The target is the rhamnosyl O-methyltransferase from Planctomycetales bacterium 4484_123.

Target sequence: MARRRRRRSRADRAAAAACDAFERWAARYFGDVLRRKVPVHYVDGRPRTLRHVWADGFCPVIYQHRDEAEAFLAVLLGRGLTGTAVEIGLERGGGHMLLRQVCRKVISVERCTYKLLAFARLAPADGRSILICGDSAQRRTVLAVERAAAGPADVLFIDGDHGYQAVRSDYFLYRHLVRPGGVVAFHDTAGRSAEHRDIGILLAQLRRGELDGRRHELCDIVLTGTGVSYEIVTGAEGPEA

Starting minibinder: MKKVELEIMILDDNLKVTKVGKDSILVYDKKTKKSETVTLPVNIDEPELTVEEEDGGSIYTIRDIKKD

Modelled complex:
């Protein structure tokens, strides 16, 4: 018999409430996709696979499991990291909306025009979303994100292309945006497919100090999903001169 | 007084924003030679399109501006 865990913290309760709010948005999002015929996943003229919120269902709004998302949001809430979030990779907009439940402003970068514009049709229009269609590896995209952030970010969430060079590029080009004490996070860090192992190679190199001359302490959230790993920024690295 | 309700920036050299309307934008794709109307979630009281020219192409910024 599984033992009941000890009493939840305030951050744990707030993270659960944030995920509940995200689920309520997702339910309305499905209705809006169908009613307005937004081309998110268009098979036989209907988005038949968009009825699952979390990745434990088929074709979900967000490629995360709820238990890992809650744990990650609890880290943010427990550290007071509720200001600006930067997300690399948009997909269907699930990660953007999840971050919006705890962060006051969310900036998402997506290179695929189709994905970005499909989400833009349904995004909340309350001054808290900035959507950037561009290649995260390009200097002009980095500069656009810096301008949009207009100061230090609390969170960088890397969830774009999972290839080694792409994840490394996203990390080193964008990590300077995050204030000391803020979070840089990677999704799919415990994925078992060949395509997902590249992230693991990068994280191992960071832990061993092989990439920038210092060892990185990375925390892993691996429960029922494919994992989220993060570091707390320890110093003001600043952009390279 | 102006409030930015939603901001969309397009840095794809193959795309051009050719019109910002009441509740939509018109996006031209240079590769396909076709335009697409993108319906937005709010009525744009004062649509603002800013074009910045820089090395490597244009940046189109669309802001949905609301009057107080």
């Amino acid at each position: 018999m599984a033992r009941r865990r000890r009493r939840r913290s305030r951050a744990d309760r707030a993270a659960a409430a944030a995920c509940d709010a995200f689920e309520r948005w997702a339910a309305r999002y499905f209705g809006d996709v169908l009613r307005r015929k937004v081309p998110v996943h268009y098979v036989d003229g209907r988005p038949r696979t968009l009825r699952h919120v979390w990745a434990d269902g088929f074709c979900p709004v967000i490629y995360q499991h709820r238990d890992e998302a809650e744990a990650f949001l609890a880290v943010l809430l427990g550290r007071g990291l509720t200001g600006t979030a930067v997300e690399i990779g948009l997909e269907r907009g699930g990660g953007h909306m999840l971050l919006r439940q705890v962060c006051r402003k969310v900036i998402s970068v997506e290179r695929c025009t189709y994905k970005l514009l499909a989400f833009a049709r349904l995004a909340p229009a309350d001054g808290r979303s900035i959507l950037i269609c561009g290649d995260s590896a390009q200097r002009r995209t980095v500069l656009a994100v810096e301008r949009a952030a207009a100061g230090p970010a609390d969170v960088l969430f890397i969830d774009g292309d999972h290839g080694y060079q792409a994840v490394r590029s996203d990390y080193f080009l964008y990590r300077h945006l995050v204030r000391p004490g803020g979070v840089v996070a990677f999704h799919d860090t415990a994925g078992r497919s060949a395509e997902h192992r590249d992230i693991g190679i990068l994280l191992a190199q960071l832990r061993r100090g092989e990439l920038d001359g210092r060892r990185h302490e990375l925390c892993d959230i691996v429960l029922t999903g494919t994992g989220v790993s993060y570091e707390i920024v320890t110093g003001a690295e600043g952009p390279e001169a | 007084m102006k409030k930015v309700e939603l901001e969309i920036m397009i840095l794809d050299d193959n795309l051009k924003v050719t019109k910002v309307g009441k509740d939509s934008i018109l996006v031209y794709d240079k590769k396909t030679k076709k335009s697409e109307t993108v319906t937005l979630p709010v009525n744009i009281d004062e649509p603002e399109l800013t074009v910045e020219e820089e090395d490597g192409g244009s940046i189109y910024t669309i802001r949905d501006i609301k009057k107080d």

Every structure and outcome here reflects how a structure prediction model sees the interface, and none comes from a laboratory measurement.

What happens if the binder takes E5W and L6I in its first strand, with D13K in the following loop? The candidate ranks worse, and the model cannot place it reliably. Originally, binder Glu5 and Leu6 rest against target Ala125, while binder Asp13 forms a salt bridge with target Arg140. Lysine would bring like charges together, and tryptophan may crowd the strand, but neither effect is isolated.

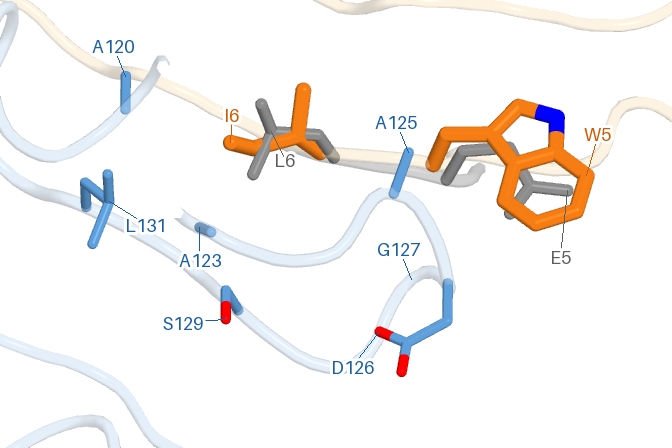
E5W and L6I near target Ala125, Asp126 and Gly127, with old side chains gray, new ones orange and target residues blue. Each close-up shows one of several predicted models, with close polar atoms joined by dashes; the text counts only contacts that most of the models share.

How does the starting design respond to the loop mutations D13L and G56P, plus E52K in strand five? The calculation disfavors them and finds no dependable binding arrangement. Leucine cannot reproduce binder Asp13's salt bridge to target Arg140, and proline may distort the binder backbone where Gly56 hydrogen bonds to that same arginine. Binder Glu52 has no consistent contact to lose, although its charge reversal could also matter.

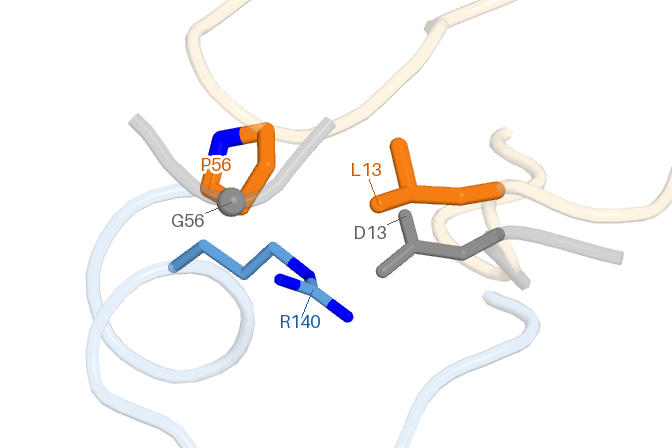
G56P and D13L beside target Arg140.

What if E5V and E7A in the first strand, and V42F in a loop, make the binder more hydrophobic? This set is predicted to diminish binding, and the binder's placement becomes uncertain. Beforehand, binder Glu5 makes backbone hydrogen bonds with target Asp126 and Gly127, Glu7 does so with target Leu131, and Val42 touches target Ala125. Alanine could give up Glu7's packing against target Ile130, or phenylalanine could be too bulky.

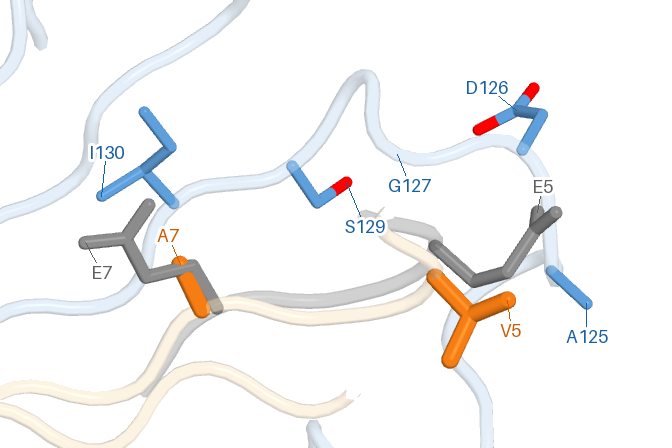
E5V and E7A alongside target Ala125, Asp126, Gly127 and Ile130.

Does arginine suit the second strand, as L15R? The mutation is predicted to destabilize the complex, leaving no trustworthy pose. Binder Leu15 lies against target Thr113, and a long, charged side chain is probably a poor substitute for that compact, nonpolar contact.

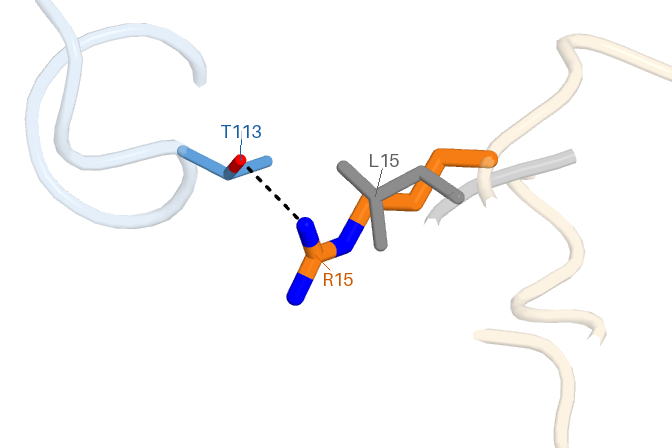
L15R next to target Thr113.

What about K22N, in a binder loop? This candidate ranks better and becomes the working design. Neither lysine nor asparagine contacts the target consistently, so the interface does not explain the gain. An effect on the loop's shape or the binder's net charge is possible.

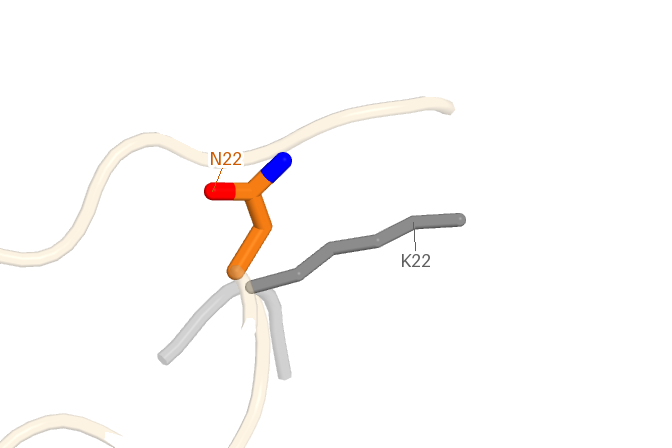
K22N, with no target residue close enough to draw.

Does E54T, in strand five, make a difference? The ranking is essentially unchanged, and the mutation is not kept. Threonine gives up the salt bridge between binder Glu54 and target Arg147, while binder Leu6 picks up a contact with target Ala123. Either the bridge contributes little, as is common for solvent-exposed charge pairs, or the new packing may compensate.

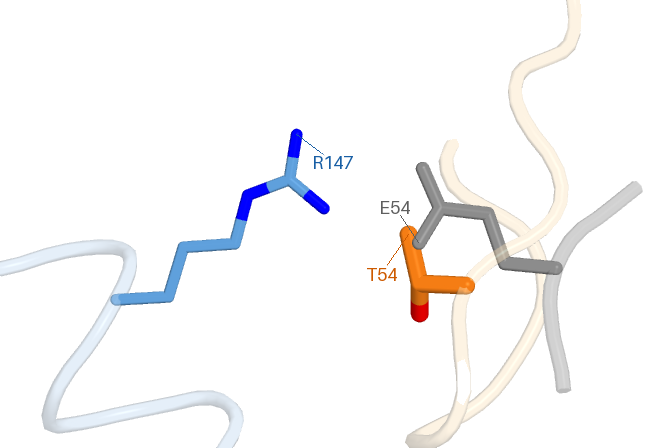
E54T beside target Arg147.

What follows when P41V replaces a loop proline? The modelled interface deteriorates. Binder Pro41 sits against Ala120 and Arg121 on a target helix, whereas valine only grazes that region. The bridge from binder Glu54 to target Arg147 also disappears, and new contacts from binder Leu6, Glu7 and Val42 to target Leu131, Arg147 and Arg36, respectively, do not compensate. Proline's rigid ring may hold the loop in a shape that fits the helix.

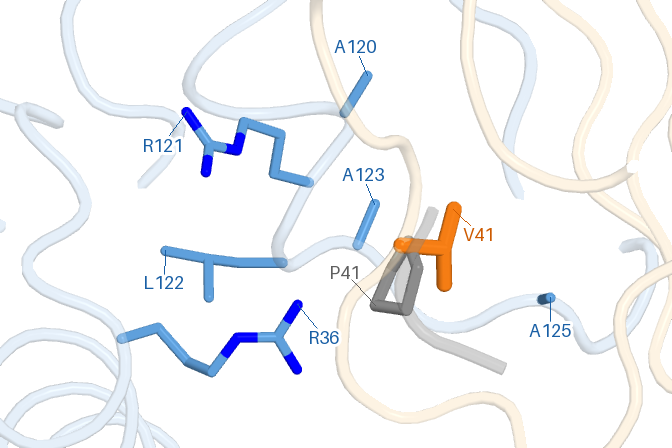
P41V among target Arg36, Ala120, Arg121 and Ala123.

How does an aromatic ring fare in the first strand, as M9F? It is disfavored by the calculation. Like binder Met9, phenylalanine makes backbone hydrogen bonds with target Leu131 and Cys133 and touches Ile132, and it also reaches target Ile130 and Ala144. The contacts therefore do not explain the decline, though a rigid ring may fit less comfortably than a flexible chain.

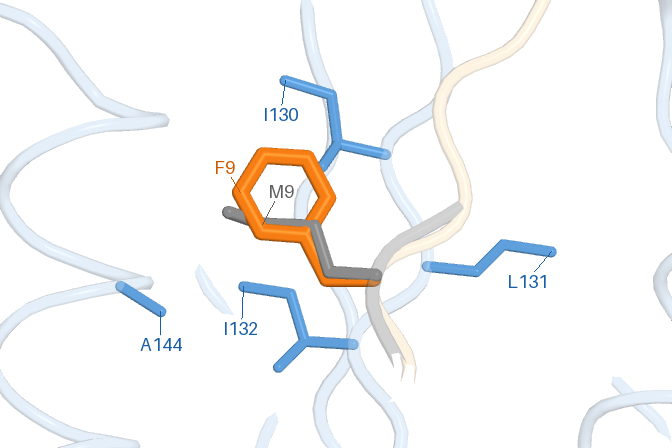
M9F with target Ile130, Leu131, Ile132 and Ala144.

And D64I, in the sixth strand? The candidate ranks far better, so the working design now carries K22N and D64I. Neither side chain at position 64 holds a steady contact with the target in this comparison. Elsewhere, binder Glu5 gains packing against target Asp126, and binder Glu7 gains a backbone hydrogen bond with target Ser129. Isoleucine suits a beta strand much better than aspartate does, so it may steady the binder's sheet and indirectly help the first strand pair with the target.

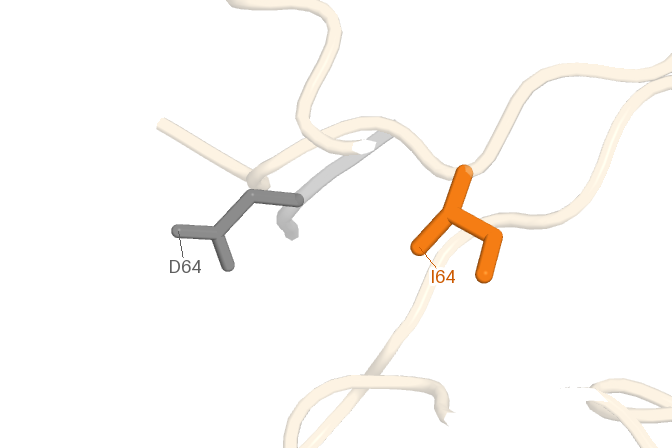
D64I, with the old binder laid onto the new pose and no target residue near enough to draw.

What comes of combining V38I in strand four with the loop mutations V4S and L40R? Together they are predicted to diminish binding. Binder position 4 stays marginal, and Ile38 preserves valine's contacts with target Leu117 and Arg121. Binder Arg40 exchanges leucine's packing against target Ala120 for contact with Arg121 and hydrogen bonds to the nearby target backbone. Binder Leu6 and Glu36 gain packing, but Glu5 and Pro41 lose theirs. The new polar bonds may not repay that rearrangement, although no single mutation can be blamed.

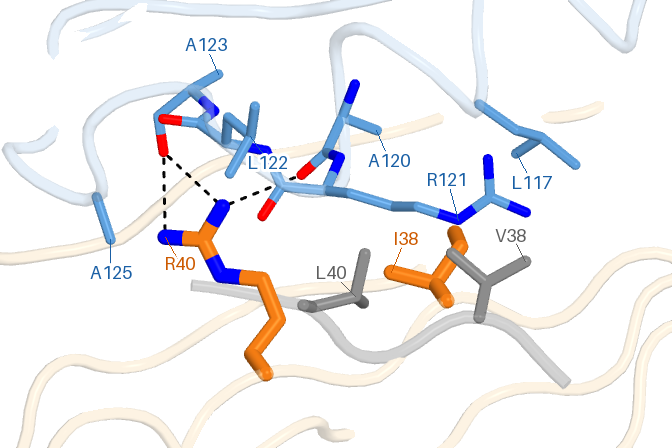
L40R and V38I facing target Leu117, Ala120, Arg121 and Ala123.

Where do L11W and P41I in the loops, with E36Q in strand four, take the design? The modelled interface deteriorates sharply, and no reliable pose emerges. In the working design, Leu11 nestles among target Ile132, Arg140 and Thr141, a space tryptophan may overfill. Binder Glu36 forms a salt bridge with target Arg121, against which binder Pro41 also rests. Glutamine removes the charge and isoleucine the ring, so separate parts of the interface may suffer at once.

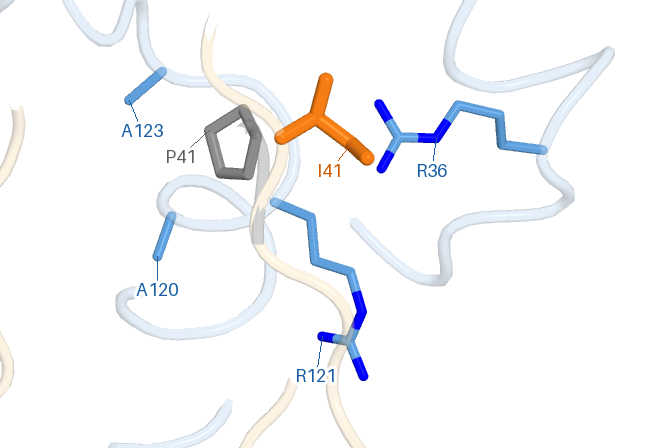
P41I, with the variant laid onto the earlier design's pose, near target Arg36, Ala120, Arg121 and Ala123.

What does T37I do in strand four? The calculation shows no real preference, and the working design stays as it is. Threonine and isoleucine both merely brush target Arg121, so the added hydrophobic surface seems to have little to engage.

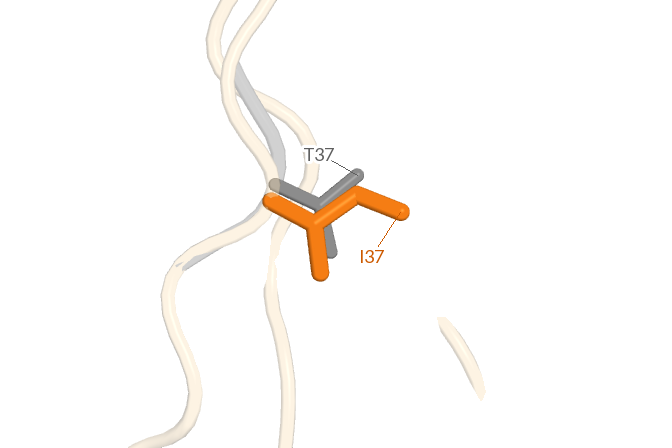
T37I, with no target residue within drawing range.

Suppose the first strand takes E7M, I8V and M9L together: how does it rank? It comes out about level and is not carried forward. The backbone hydrogen bonds to target Ser129, Leu131 and Cys133 survive, as does packing against target Ile130, Leu131 and Ile132. Binder position 8 loses touch with target Ala120, and position 9 with target Ala144. Strand pairing uses backbone atoms, which probably explains why these moderately sized replacements are tolerated.

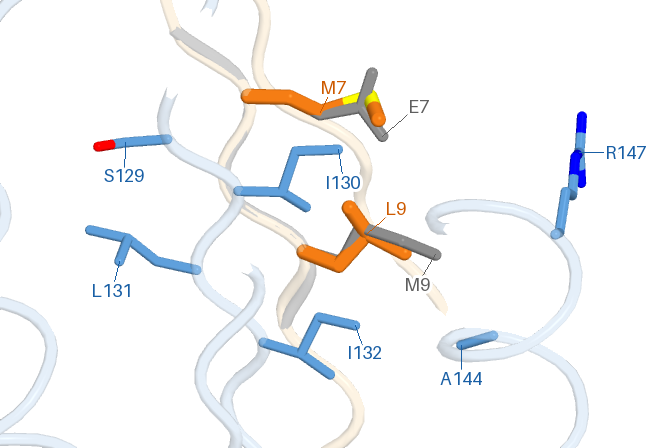
M9L and E7M along target Ser129, Ile130, Leu131 and Ile132.

How does the working design respond to E52S, which removes a negative charge from strand five? Predicted binding stays about the same, and the mutation is left behind. Neither glutamate nor serine makes a lasting contact with the target here, so there appears to be little to gain or lose.

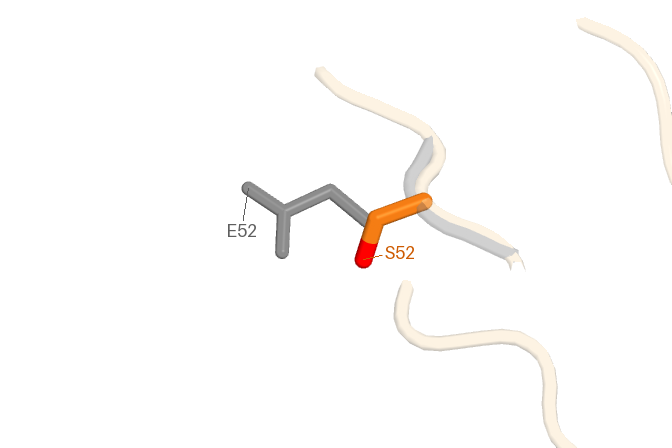
E52S, with no target residue close enough to draw.

What if T37I is joined by the loop mutations D13E and L40S? This candidate is strongly disfavored by the calculation. Binder Glu13 does not maintain the bridge to target Arg140, and Ser40 loses leucine's contact with target Ala120. Binder Val38 and Pro41 come away from target Arg121, and Leu6 from target Ala125. Gains elsewhere, including a hydrogen bond from the backbone of binder Ile37 to target Arg121, do not make up for this. Since T37I alone is neutral, suspicion falls on the other mutations or on the combination.

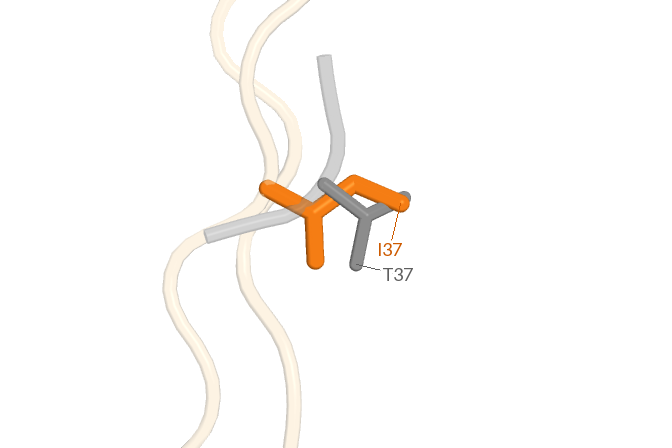
T37I in this candidate, with no target residue near enough to draw.

What results from D13E in the loop, together with I25V in strand three and P47Q in strand five? The modelled interface improves, and all three mutations enter the working design. This time binder Glu13 keeps the salt bridge to target Arg140. Binder Val25 gives up isoleucine's faint contact with target Leu117. Binder Gln47 hydrogen bonds to the backbone of target Ala125, something proline's side chain cannot do, and binder Ile64 settles against the same alanine. Those new contacts may account for the gain, though no mutation is tested alone. Since D13E is tolerated here, L40S becomes the likelier cause of the previous candidate's decline.

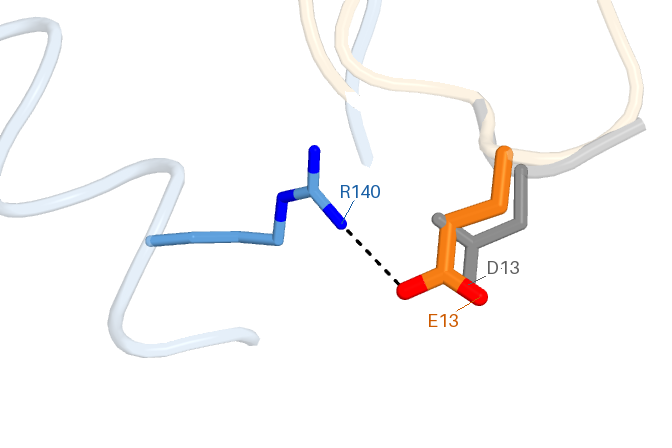
D13E beside target Arg140.

The best design overall carries D13E, K22N, I25V, P47Q and D64I. It ranks far better than the starting minibinder, and its interface is predicted with confidence.

Final minibinder: MKKVELEIMILDENLKVTKVGNDSVLVYDKKTKKSETVTLPVNIDEQELTVEEEDGGSIYTIRIIKKD

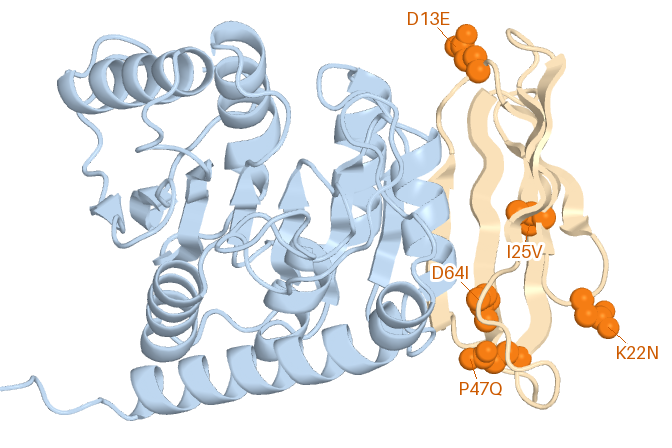
The whole final complex, with the target pale blue, the binder pale orange and the side chains that differ from the start as orange spheres.

What, then, does this target want from a binder? The predictions favor a strand, binder positions 5 to 9, that pairs its backbone with the target from Asp126 to Cys133. Medium-sized nonpolar side chains are tolerated at positions 7 to 9, while phenylalanine at 9 is disfavored. Just beyond the strand, the favored design has leucine at 11 against target Ile132, an acidic residue at 13 facing target Arg140, and leucine rather than arginine at 15 against target Thr113.

Along the target helix bearing Leu117, Ala120 and Arg121, the predictions favor keeping binder Glu36 for its charge, Val38 and Leu40 for nonpolar packing, and proline at 41. They also favor asparagine at 22, away from the interface, and especially isoleucine in place of aspartate at 64, while glutamine at 47 may help through its hydrogen bond to target Ala125. Candidates with bulky aromatics at 5, 11 or 42, a non-acidic residue at 13, or a polar one at 40 all rank worse, so these are reasonable things to avoid, although each is tested only alongside other mutations.